# Substitutions in a nanobody against an HrcA domain protein

The target is the heat-inducible transcription repressor HrcA C-terminal domain-containing protein from the Parcubacteria group.

Target sequence: MLIIKMETRQQEILNLVIKEYSETAEPVGSQILVEKYKLDISPAPVRMEMVELSEGGYLNQPYTSAGRVPTDKAYRFFVDQLPPGQSFRQ

Starting nanobody, numbered sequentially along its chain: QWQLVESGGGLVQAGGSLRLSCTASGFTIRDYVMGWYRQTAGNEREWVAFIFQRVPPIYADSVKGRFTISRDNAKNTVYLQMNSLKPEDTAVYYCAAIDFDNPEIVHWGQGTPVTVSS

Folding the sequences together gives this model.
Amino acid sequence: MLIIKMETRQQEILNLVIKEYSETAEPVGSQILVEKYKLDISPAPVRMEMVELSEGGYLNQPYTSAGRVPTDKAYRFFVDQLPPGQSFRQ
Amino acid sequence: QWQLVESGGGLVQAGGSLRLSCTASGFTIRDYVMGWYRQTAGNEREWVAFIFQRVPPIYADSVKGRFTISRDNAKNTVYLQMNSLKPEDTAVYYCAAIDFDNPEIVHWGQGTPVTVSS
């Protein structure tokens, strides 16, 4: 299986979408990410990364004009990036 | 200071059930994503289930439909209900707390062993 590594900016945006959605249960837009998490880029580039993440199967748009919601693939990515455990690092 | 203490492990026959508990002290589980991992001999720890603040939990494919994670914020406790147990579920089970800001596991339990006999 070929593992395709996501860009660092895309990883950051995906993690923020997961965080925001898990805390609010509301579809996530680019504006709230930029404002709430104080990103140093405008909402338009963030929106484009979110579109690309959706095309990659990490985000879903539940209806037209809605923000994005993480998919099962997104949650699996989130947990897979966590370290294996303290014993490995110890 | 902080601590996660697992309990409820033991020896069980295949097809049986166990309920694991993980009680936190020194911090409030409400503020964290909580998860269960397991480790078999000679392998790395693998995730089993995670429970988030306001969204449904997620499960590893190998346990989906058989295991249920839940939390009781008032008791500062997370649970793993394990049904229809199989010998391949034999492992040491660890509770973990995860911080979203820089995704990392910030607290581990000491582990509770589970043995499922055939």

All structures and outcomes here come from computational prediction, not measurement, and real binding may differ.

## 1. Positions 50 and 52

The starting nanobody, the first running best, receives leucine in place of Phe50 and arginine in place of Phe52, both in CDR2. Phe50 rests on the target's Val79 and Leu82, and Phe52 on its Ser22, Tyr75 and Phe78.

Predicted binding is much weaker, and both substitutions are dropped. No reliable complex emerges. Burying arginine's charge against aromatic rings may be costly, though the two substitutions are not separated here.

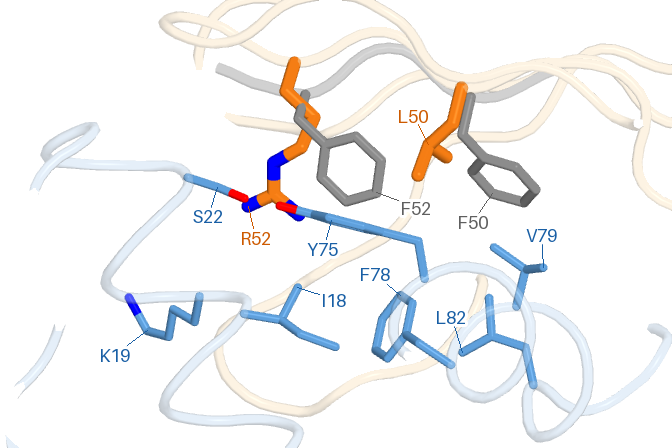
Arginine in place of Phe52 and leucine in place of Phe50, with old side chains gray, new ones orange and target residues, including Tyr75, Phe78 and Val79, blue. The close-ups each come from a single predicted structure, whose polar contacts are dashed; the discussion ignores those that don't recur across predictions.

## 2. Position 52

This variant has only leucine in place of Phe52, whose ring meets target Ser22, Tyr75 and Phe78.

Predicted binding weakens, so Phe52 stays. Leucine touches Ser22 but neither aromatic residue, suggesting that it lacks the reach and flat face needed to bridge the two target helices.

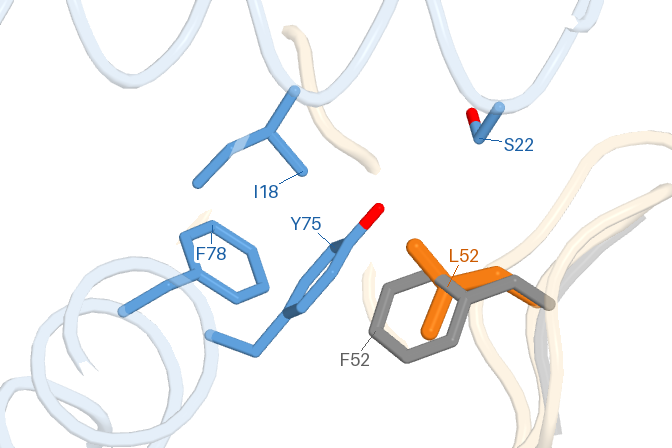
Leucine in place of Phe52, near target Ser22, Tyr75 and Phe78.

## 3. Positions 50 and 103

The binder takes tyrosine in place of Phe50, which lies on target Val79 and Leu82, and leucine in place of Pro103, a CDR3 residue touching target Phe78.

Predicted binding is about the same, and neither is kept. Tyrosine preserves the ring's contacts and leucine adds target Gln81, while binder Trp47 loses its hydrogen bond to target Asp80. Gain and loss may cancel.

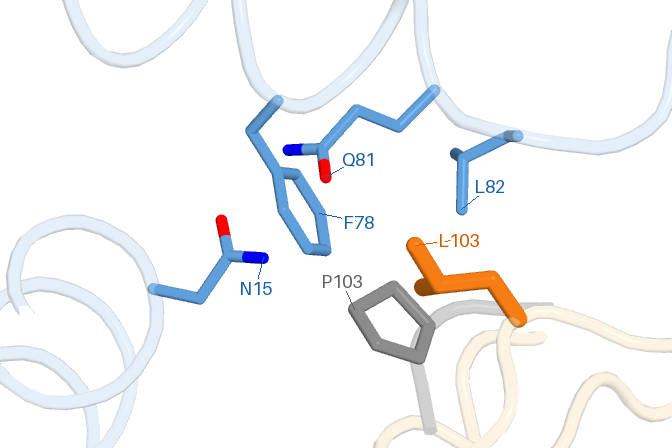
Leucine in place of Pro103, near target Phe78 and Gln81.

## 4. Position 59

CDR2 receives threonine in place of Tyr59, which only grazes target Arg76.

With predicted binding essentially unchanged, the running best stands. The backbone of Thr59 hydrogen-bonds to Arg76, and binder Arg45 gains contact with target Phe88. These peripheral additions seem to count for little.

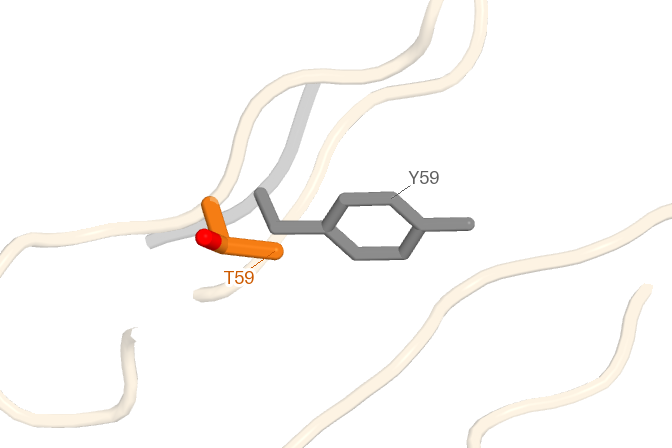
Threonine in place of Tyr59, with no target residue near enough to draw.

## 5. Position 50

Here the binder has glutamine in place of Phe50, the ring covering target Val79 and Leu82.

The result is far weaker predicted binding, and Phe50 is retained. The nanobody can no longer be placed with confidence. A polar amide is probably a poor partner for hydrocarbon side chains that offer it no hydrogen bonds.

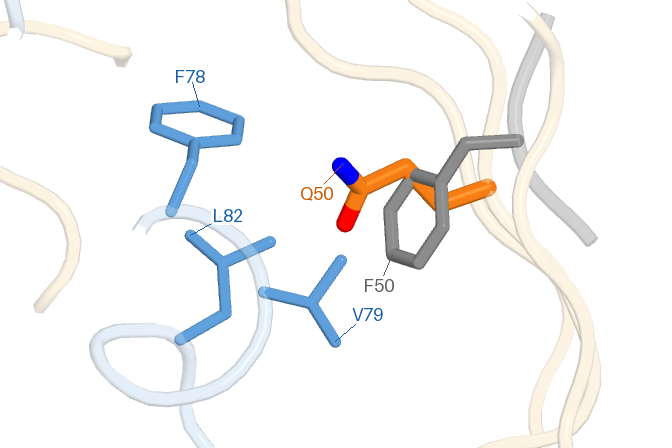
Glutamine in place of Phe50, near target Phe78, Val79 and Leu82.

## 6. Positions 50, 53 and 55

This CDR2 variant combines leucine in place of Phe50, serine in place of Gln53 and isoleucine in place of Val55. On the target, Phe50 contacts Val79 and Leu82, Gln53 brushes Ser22 and Glu23, and Val55 meets Tyr21 and Ser22.

Predicted binding holds level, and nothing carries forward. Leu50 sits on target Phe78 and Val79, Ser53 hydrogen-bonds to the backbone of target Ser22, and Ile55 adds target Ala25 and Tyr75. Perhaps offsetting this, binder Trp47 and Phe52 lose target Asp80 and Phe78, respectively. In this company, position 50 tolerates a hydrophobic side chain without a ring.

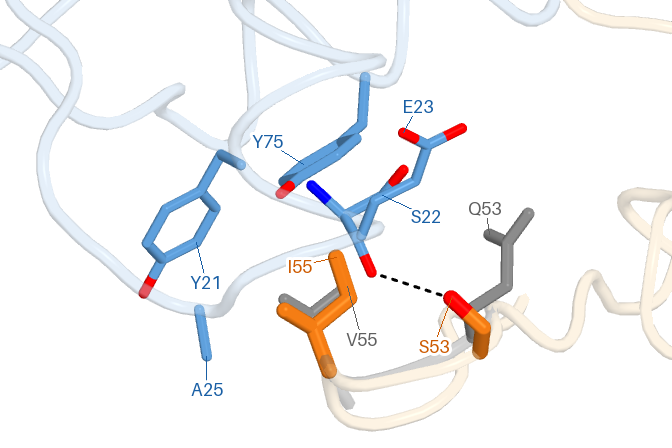
Isoleucine in place of Val55 and serine in place of Gln53, near target Tyr21, Ser22, Ala25 and Tyr75.

## 7. Position 54

The substitution is glutamate in place of Arg54 in CDR2. The arginine lies against target Glu23 and Thr24, hydrogen-bonds to the backbone of Glu23, and shares a backbone-to-backbone hydrogen bond with target Ser22.

Binding is predicted to be weaker, so Arg54 remains. Glutamate merely skims Ser22. Binder Gln53 settles onto that serine, but Phe52 loses target Tyr75 and Phe78, and Val55 loses target Tyr21. Repulsion from Glu23 plausibly displaces the loop.

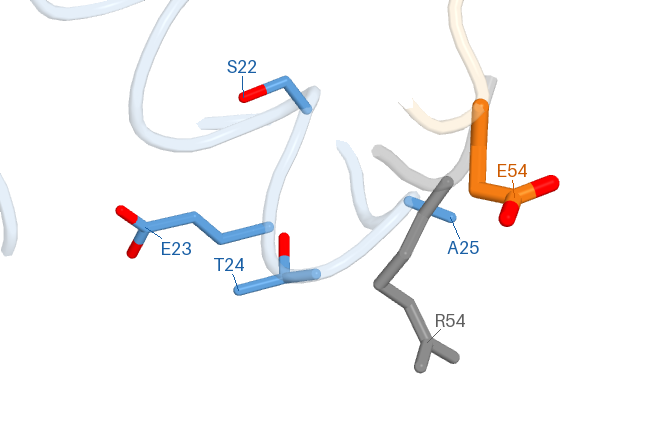
Glutamate in place of Arg54, near target Ser22, Glu23 and Thr24.

## 8. Position 50

The binder gets proline in place of Phe50, its contact with target Val79 and Leu82.

Predicted binding is weaker, and the variant is set aside. Proline reaches only Val79. Binder Phe52 trades target Ser22 for Ile18, and binder Arg54 loses its backbone bond to Ser22 and its contact with target Thr24. Proline's small, constrained ring probably leaves Leu82 less covered and distorts CDR2.

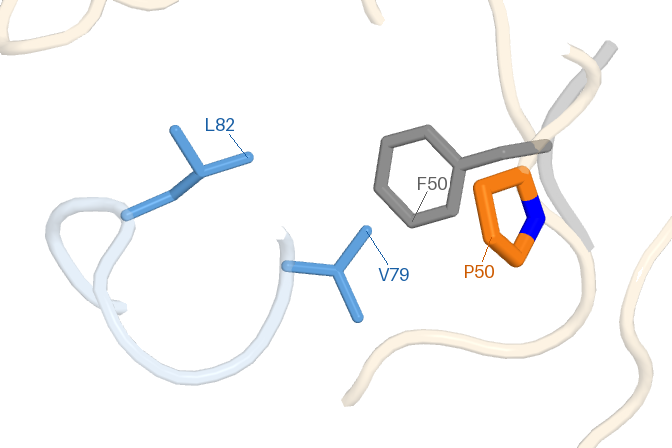
Proline in place of Phe50, near target Val79 and Leu82.

## 9. Positions 54 and 100

This variant pairs lysine in place of Arg54 with methionine in place of Phe100. Arg54 engages target Ser22, Glu23 and Thr24, while Phe100, in CDR3, lies against target Ile18, Lys19, Ser22 and Phe78.

Predicted binding is stronger, and the pair enters the running best. Lysine keeps the positive charge, the packing and the backbone bond to Ser22, but not the hydrogen bond to Glu23. Methionine keeps all the ring's partners except Ser22. The contacts do not explain the gain, and neither substitution can be credited alone.

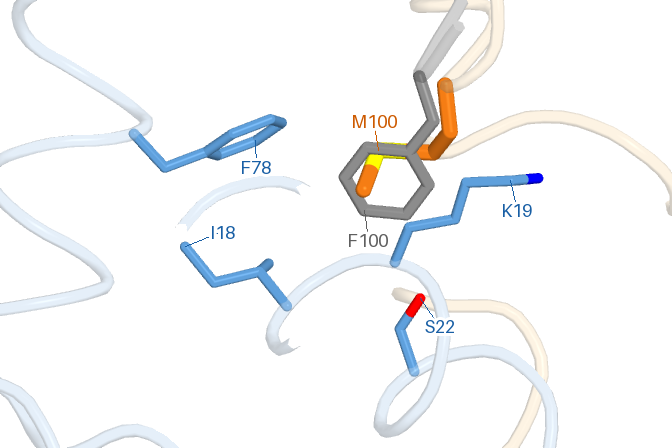
Methionine in place of Phe100, near target Ile18, Lys19, Ser22 and Phe78.

## 10. Positions 52, 54 and 55

CDR2 takes histidine in place of Phe52, asparagine in place of Lys54 and tyrosine in place of Val55. Phe52 touches target Ser22, Tyr75 and Phe78, and the other two cover the target from Tyr21 to Ala25.

Predicted binding weakens sharply, and all three are discarded. There is no dependable bound arrangement to inspect. A more polar ring at 52, lost charge at 54 and crowding at 55 could each contribute.

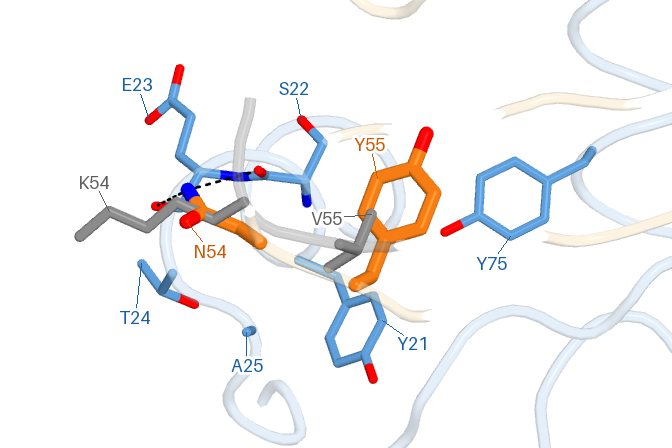
Asparagine in place of Lys54 and tyrosine in place of Val55, near target Tyr21 through Ala25.

## 11. Positions 53, 98 and 104

The binder carries glycine in place of Gln53 and, in CDR3, valine in place of Ile98 and glutamine in place of Glu104. Ile98 rests on target Leu82. Gln53 lightly touches target Ser22 and Glu23, as Glu104 does target Pro83.

Little changes in predicted binding, and none is adopted. Val98 still meets Leu82, and the other two remain marginal. Nearby CDR2 residues both gain and lose contacts, apparently to no net effect.

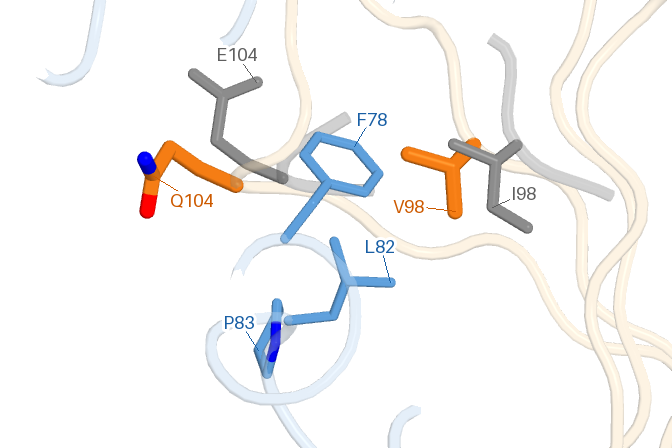
Valine in place of Ile98 and glutamine in place of Glu104, near target Phe78, Leu82 and Pro83.

## 12. Positions 52 and 98

This variant has valine in place of Phe52, which contacts target Ser22, Tyr75 and Phe78, and phenylalanine in place of Ile98, which contacts target Leu82.

Much weaker predicted binding leaves the running best as it is. The nanobody's placement becomes uncertain. A ring at 98 seemingly cannot make up for the one removed at 52, and may itself crowd the interface.

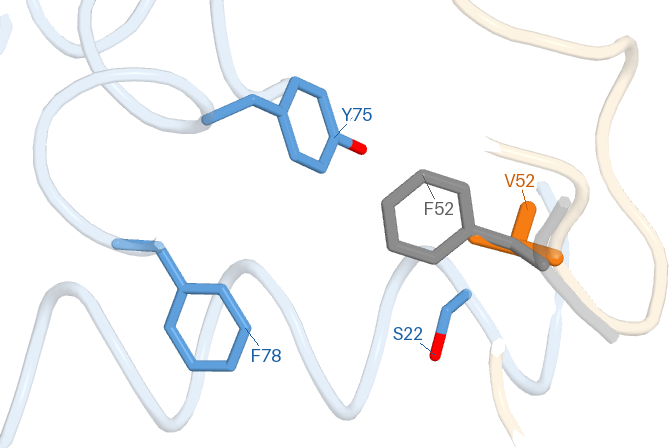
Valine in place of Phe52, near target Ser22, Tyr75 and Phe78.

## 13. Positions 53 and 100

The substitutions are phenylalanine in place of Gln53, which grazes target Ser22 and Glu23, and phenylalanine in place of Met100, which sits on target Ile18, Lys19 and Phe78.

Predicted binding is comparable, so Gln53 and Met100 stay. Phe53 lies more fully against Ser22 and Glu23, and Phe100 matches methionine's contacts. Position 100 appears to accept different hydrophobic shapes.

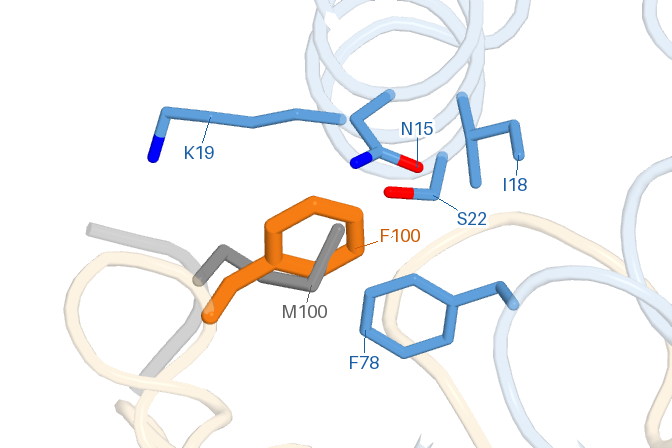
Phenylalanine in place of Met100, near target Ile18, Lys19 and Phe78.

## 14. Positions 53 and 58

CDR2 receives histidine in place of Gln53 and tyrosine in place of Ile58. Gln53 brushes target Ser22 and Glu23, and Ile58 leans on target Tyr75.

Predicted binding comes out weaker, and the pair is dropped. Histidine's contacts are as faint as glutamine's. Tyr58 keeps Tyr75, adds target Asp72 and hydrogen-bonds to its backbone. These contacts do not account for the loss, though the larger ring may be hard to accommodate.

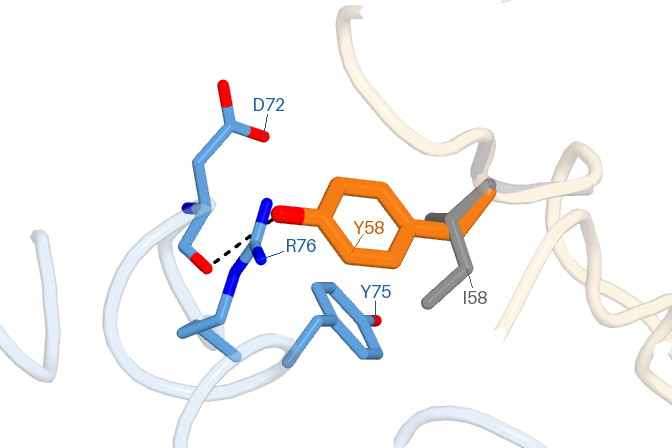
Tyrosine in place of Ile58, near target Asp72, Tyr75 and Arg76.

## 15. Positions 54, 55 and 98

The binder takes leucine in place of Lys54, aspartate in place of Val55 and leucine in place of Ile98. On the target, Lys54 engages Ser22 through Thr24, Val55 touches Tyr21, Ser22 and Ala25, and Ile98 meets Leu82.

The combination weakens predicted binding and is not kept. Leu54 lies along Ser22 through Ala25 without the backbone hydrogen bond, Asp55 finds no stable partner, and Leu98 adds target Phe78. Losing that bond and valine's hydrophobic fit probably outweighs the added packing.

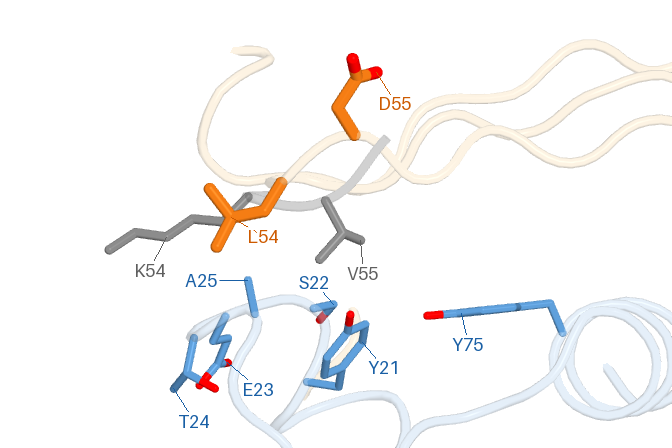
Leucine in place of Lys54 and aspartate in place of Val55, near target Tyr21 through Ala25.

## 16. Position 103

CDR3 gets arginine in place of Pro103, which in the running best only skims target Leu82 and Pro83.

Predicted binding strengthens, making this the running best. Arg103 lies against target Asn15, while binder Val106 loses contact with Pro83. The longer, polar side chain may help by reaching Asn15, and removing proline may also let the loop settle differently.

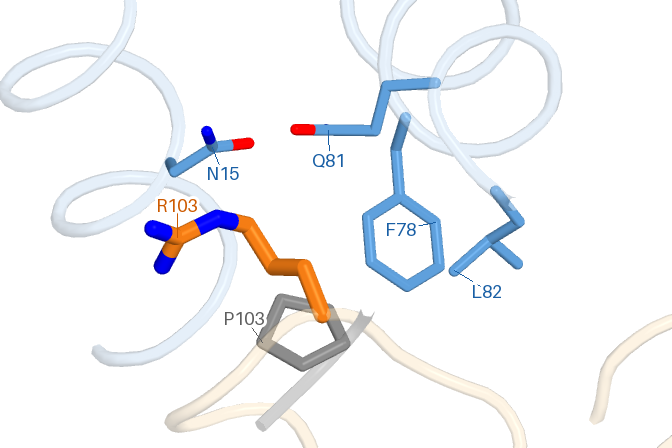
Arginine in place of Pro103, near target Asn15, Phe78, Gln81 and Leu82.

## 17. Positions 52, 55 and 98

This variant has valine in place of Phe52, alanine in place of Val55 and threonine in place of Ile98. On the target, Phe52 now touches Ser22 and Tyr75, Val55 meets Tyr21, Ser22 and Ala25, and Ile98 rests on Leu82.

Binding is expected to be weaker, so the running best holds. The smaller residues give up Tyr75, Ala25 and Leu82, and binder Phe50 also loses Leu82. Ala55 gains a backbone bond to Ser22, binder Thr98 and Arg103 reach target Phe78, and binder Lys64 forms a salt bridge with target Asp72. These apparently cannot replace the lost hydrophobic packing.

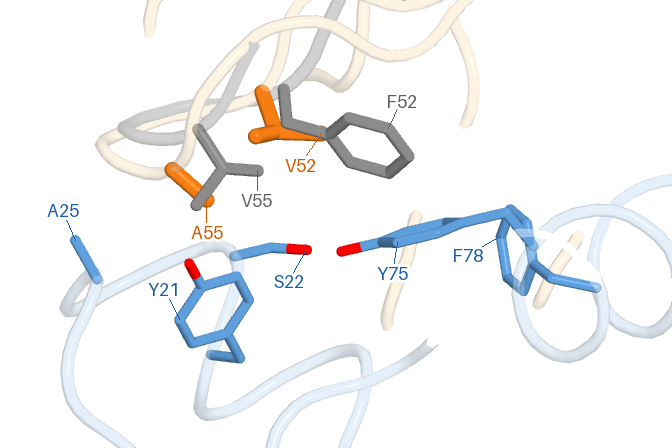
Alanine in place of Val55 and valine in place of Phe52, near target Tyr21, Ser22, Ala25 and Tyr75.

## 18. Positions 53, 100 and 103

The binder receives histidine in place of Gln53, isoleucine in place of Met100 and glutamine in place of Arg103. On the target, Gln53 currently contacts Glu23, Met100 covers Ile18, Lys19 and Phe78, and Arg103 meets Asn15.

Stronger predicted binding carries all three forward. His53 only grazes target Ser22 and Glu23, Ile100 keeps Lys19 and Phe78, and Gln103 spans target Asn15 and Gln81. Binder Phe52 regains Phe78. A closer fit across the two helices may explain the gain, but no single substitution is isolated.

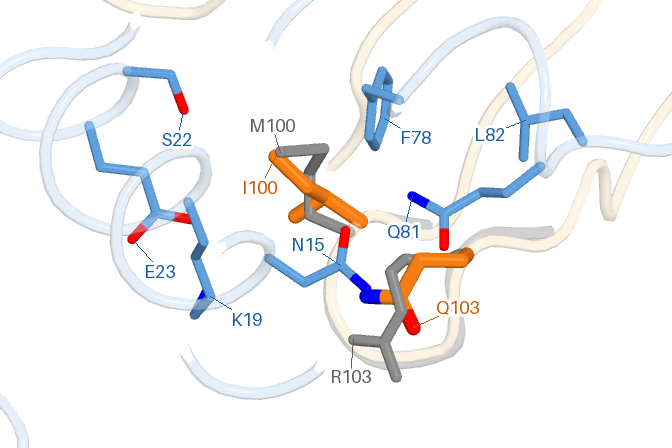
Isoleucine in place of Met100 and glutamine in place of Arg103, near target Asn15, Lys19, Phe78 and Gln81.

## The final design and what the target favors

Variant 18 is the overall best, with far stronger predicted binding than the starting nanobody, from which it differs by His53, Lys54, Ile100 and Gln103.

Final sequence: QWQLVESGGGLVQAGGSLRLSCTASGFTIRDYVMGWYRQTAGNEREWVAFIFHKVPPIYADSVKGRFTISRDNAKNTVYLQMNSLKPEDTAVYYCAAIDIDNQEIVHWGQGTPVTVSS

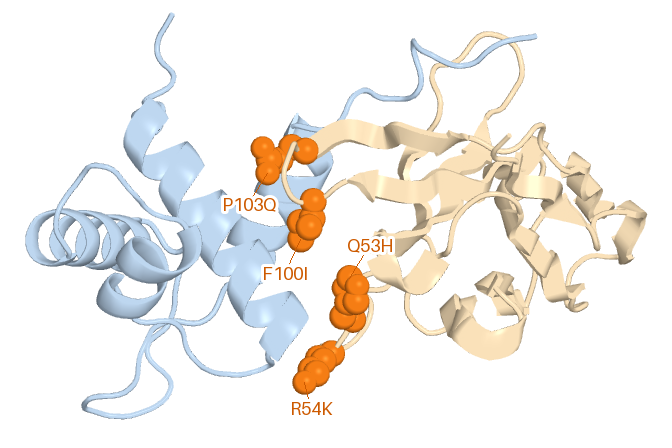
The whole final complex, with the target pale blue, the binder pale orange and side chains that differ from the start as orange spheres.

The predictions favor hydrophobic cover over the target's Tyr75, Phe78, Val79 and Leu82, supplied by binder Phe50, Phe52, Ile58 and Ile98. Every variant replacing Phe52 fares worse. Position 50 suits a sizeable hydrophobic side chain, with tyrosine and leucine tolerated alongside other substitutions, as valine is at 98.

Along target Tyr21 to Ala25, they favor a positive residue at binder position 54 that keeps the backbone bond to target Ser22, and valine or isoleucine at 55. Position 53 is permissive. In CDR3, they favor a hydrophobic residue at 100 and a long polar one at 103 that reaches target Asn15. Binder Asp101, never varied, forms a salt bridge with target Lys19.

They disfavor glutamine or proline at 50, a smaller side chain at 52 and negative charge at 54. Aspartate at 55 and tyrosine at 58 also look worth avoiding, though each appears only in combination. Extra hydrogen bonds or salt bridges at the edge seem a poor trade for hydrophobic packing at the center.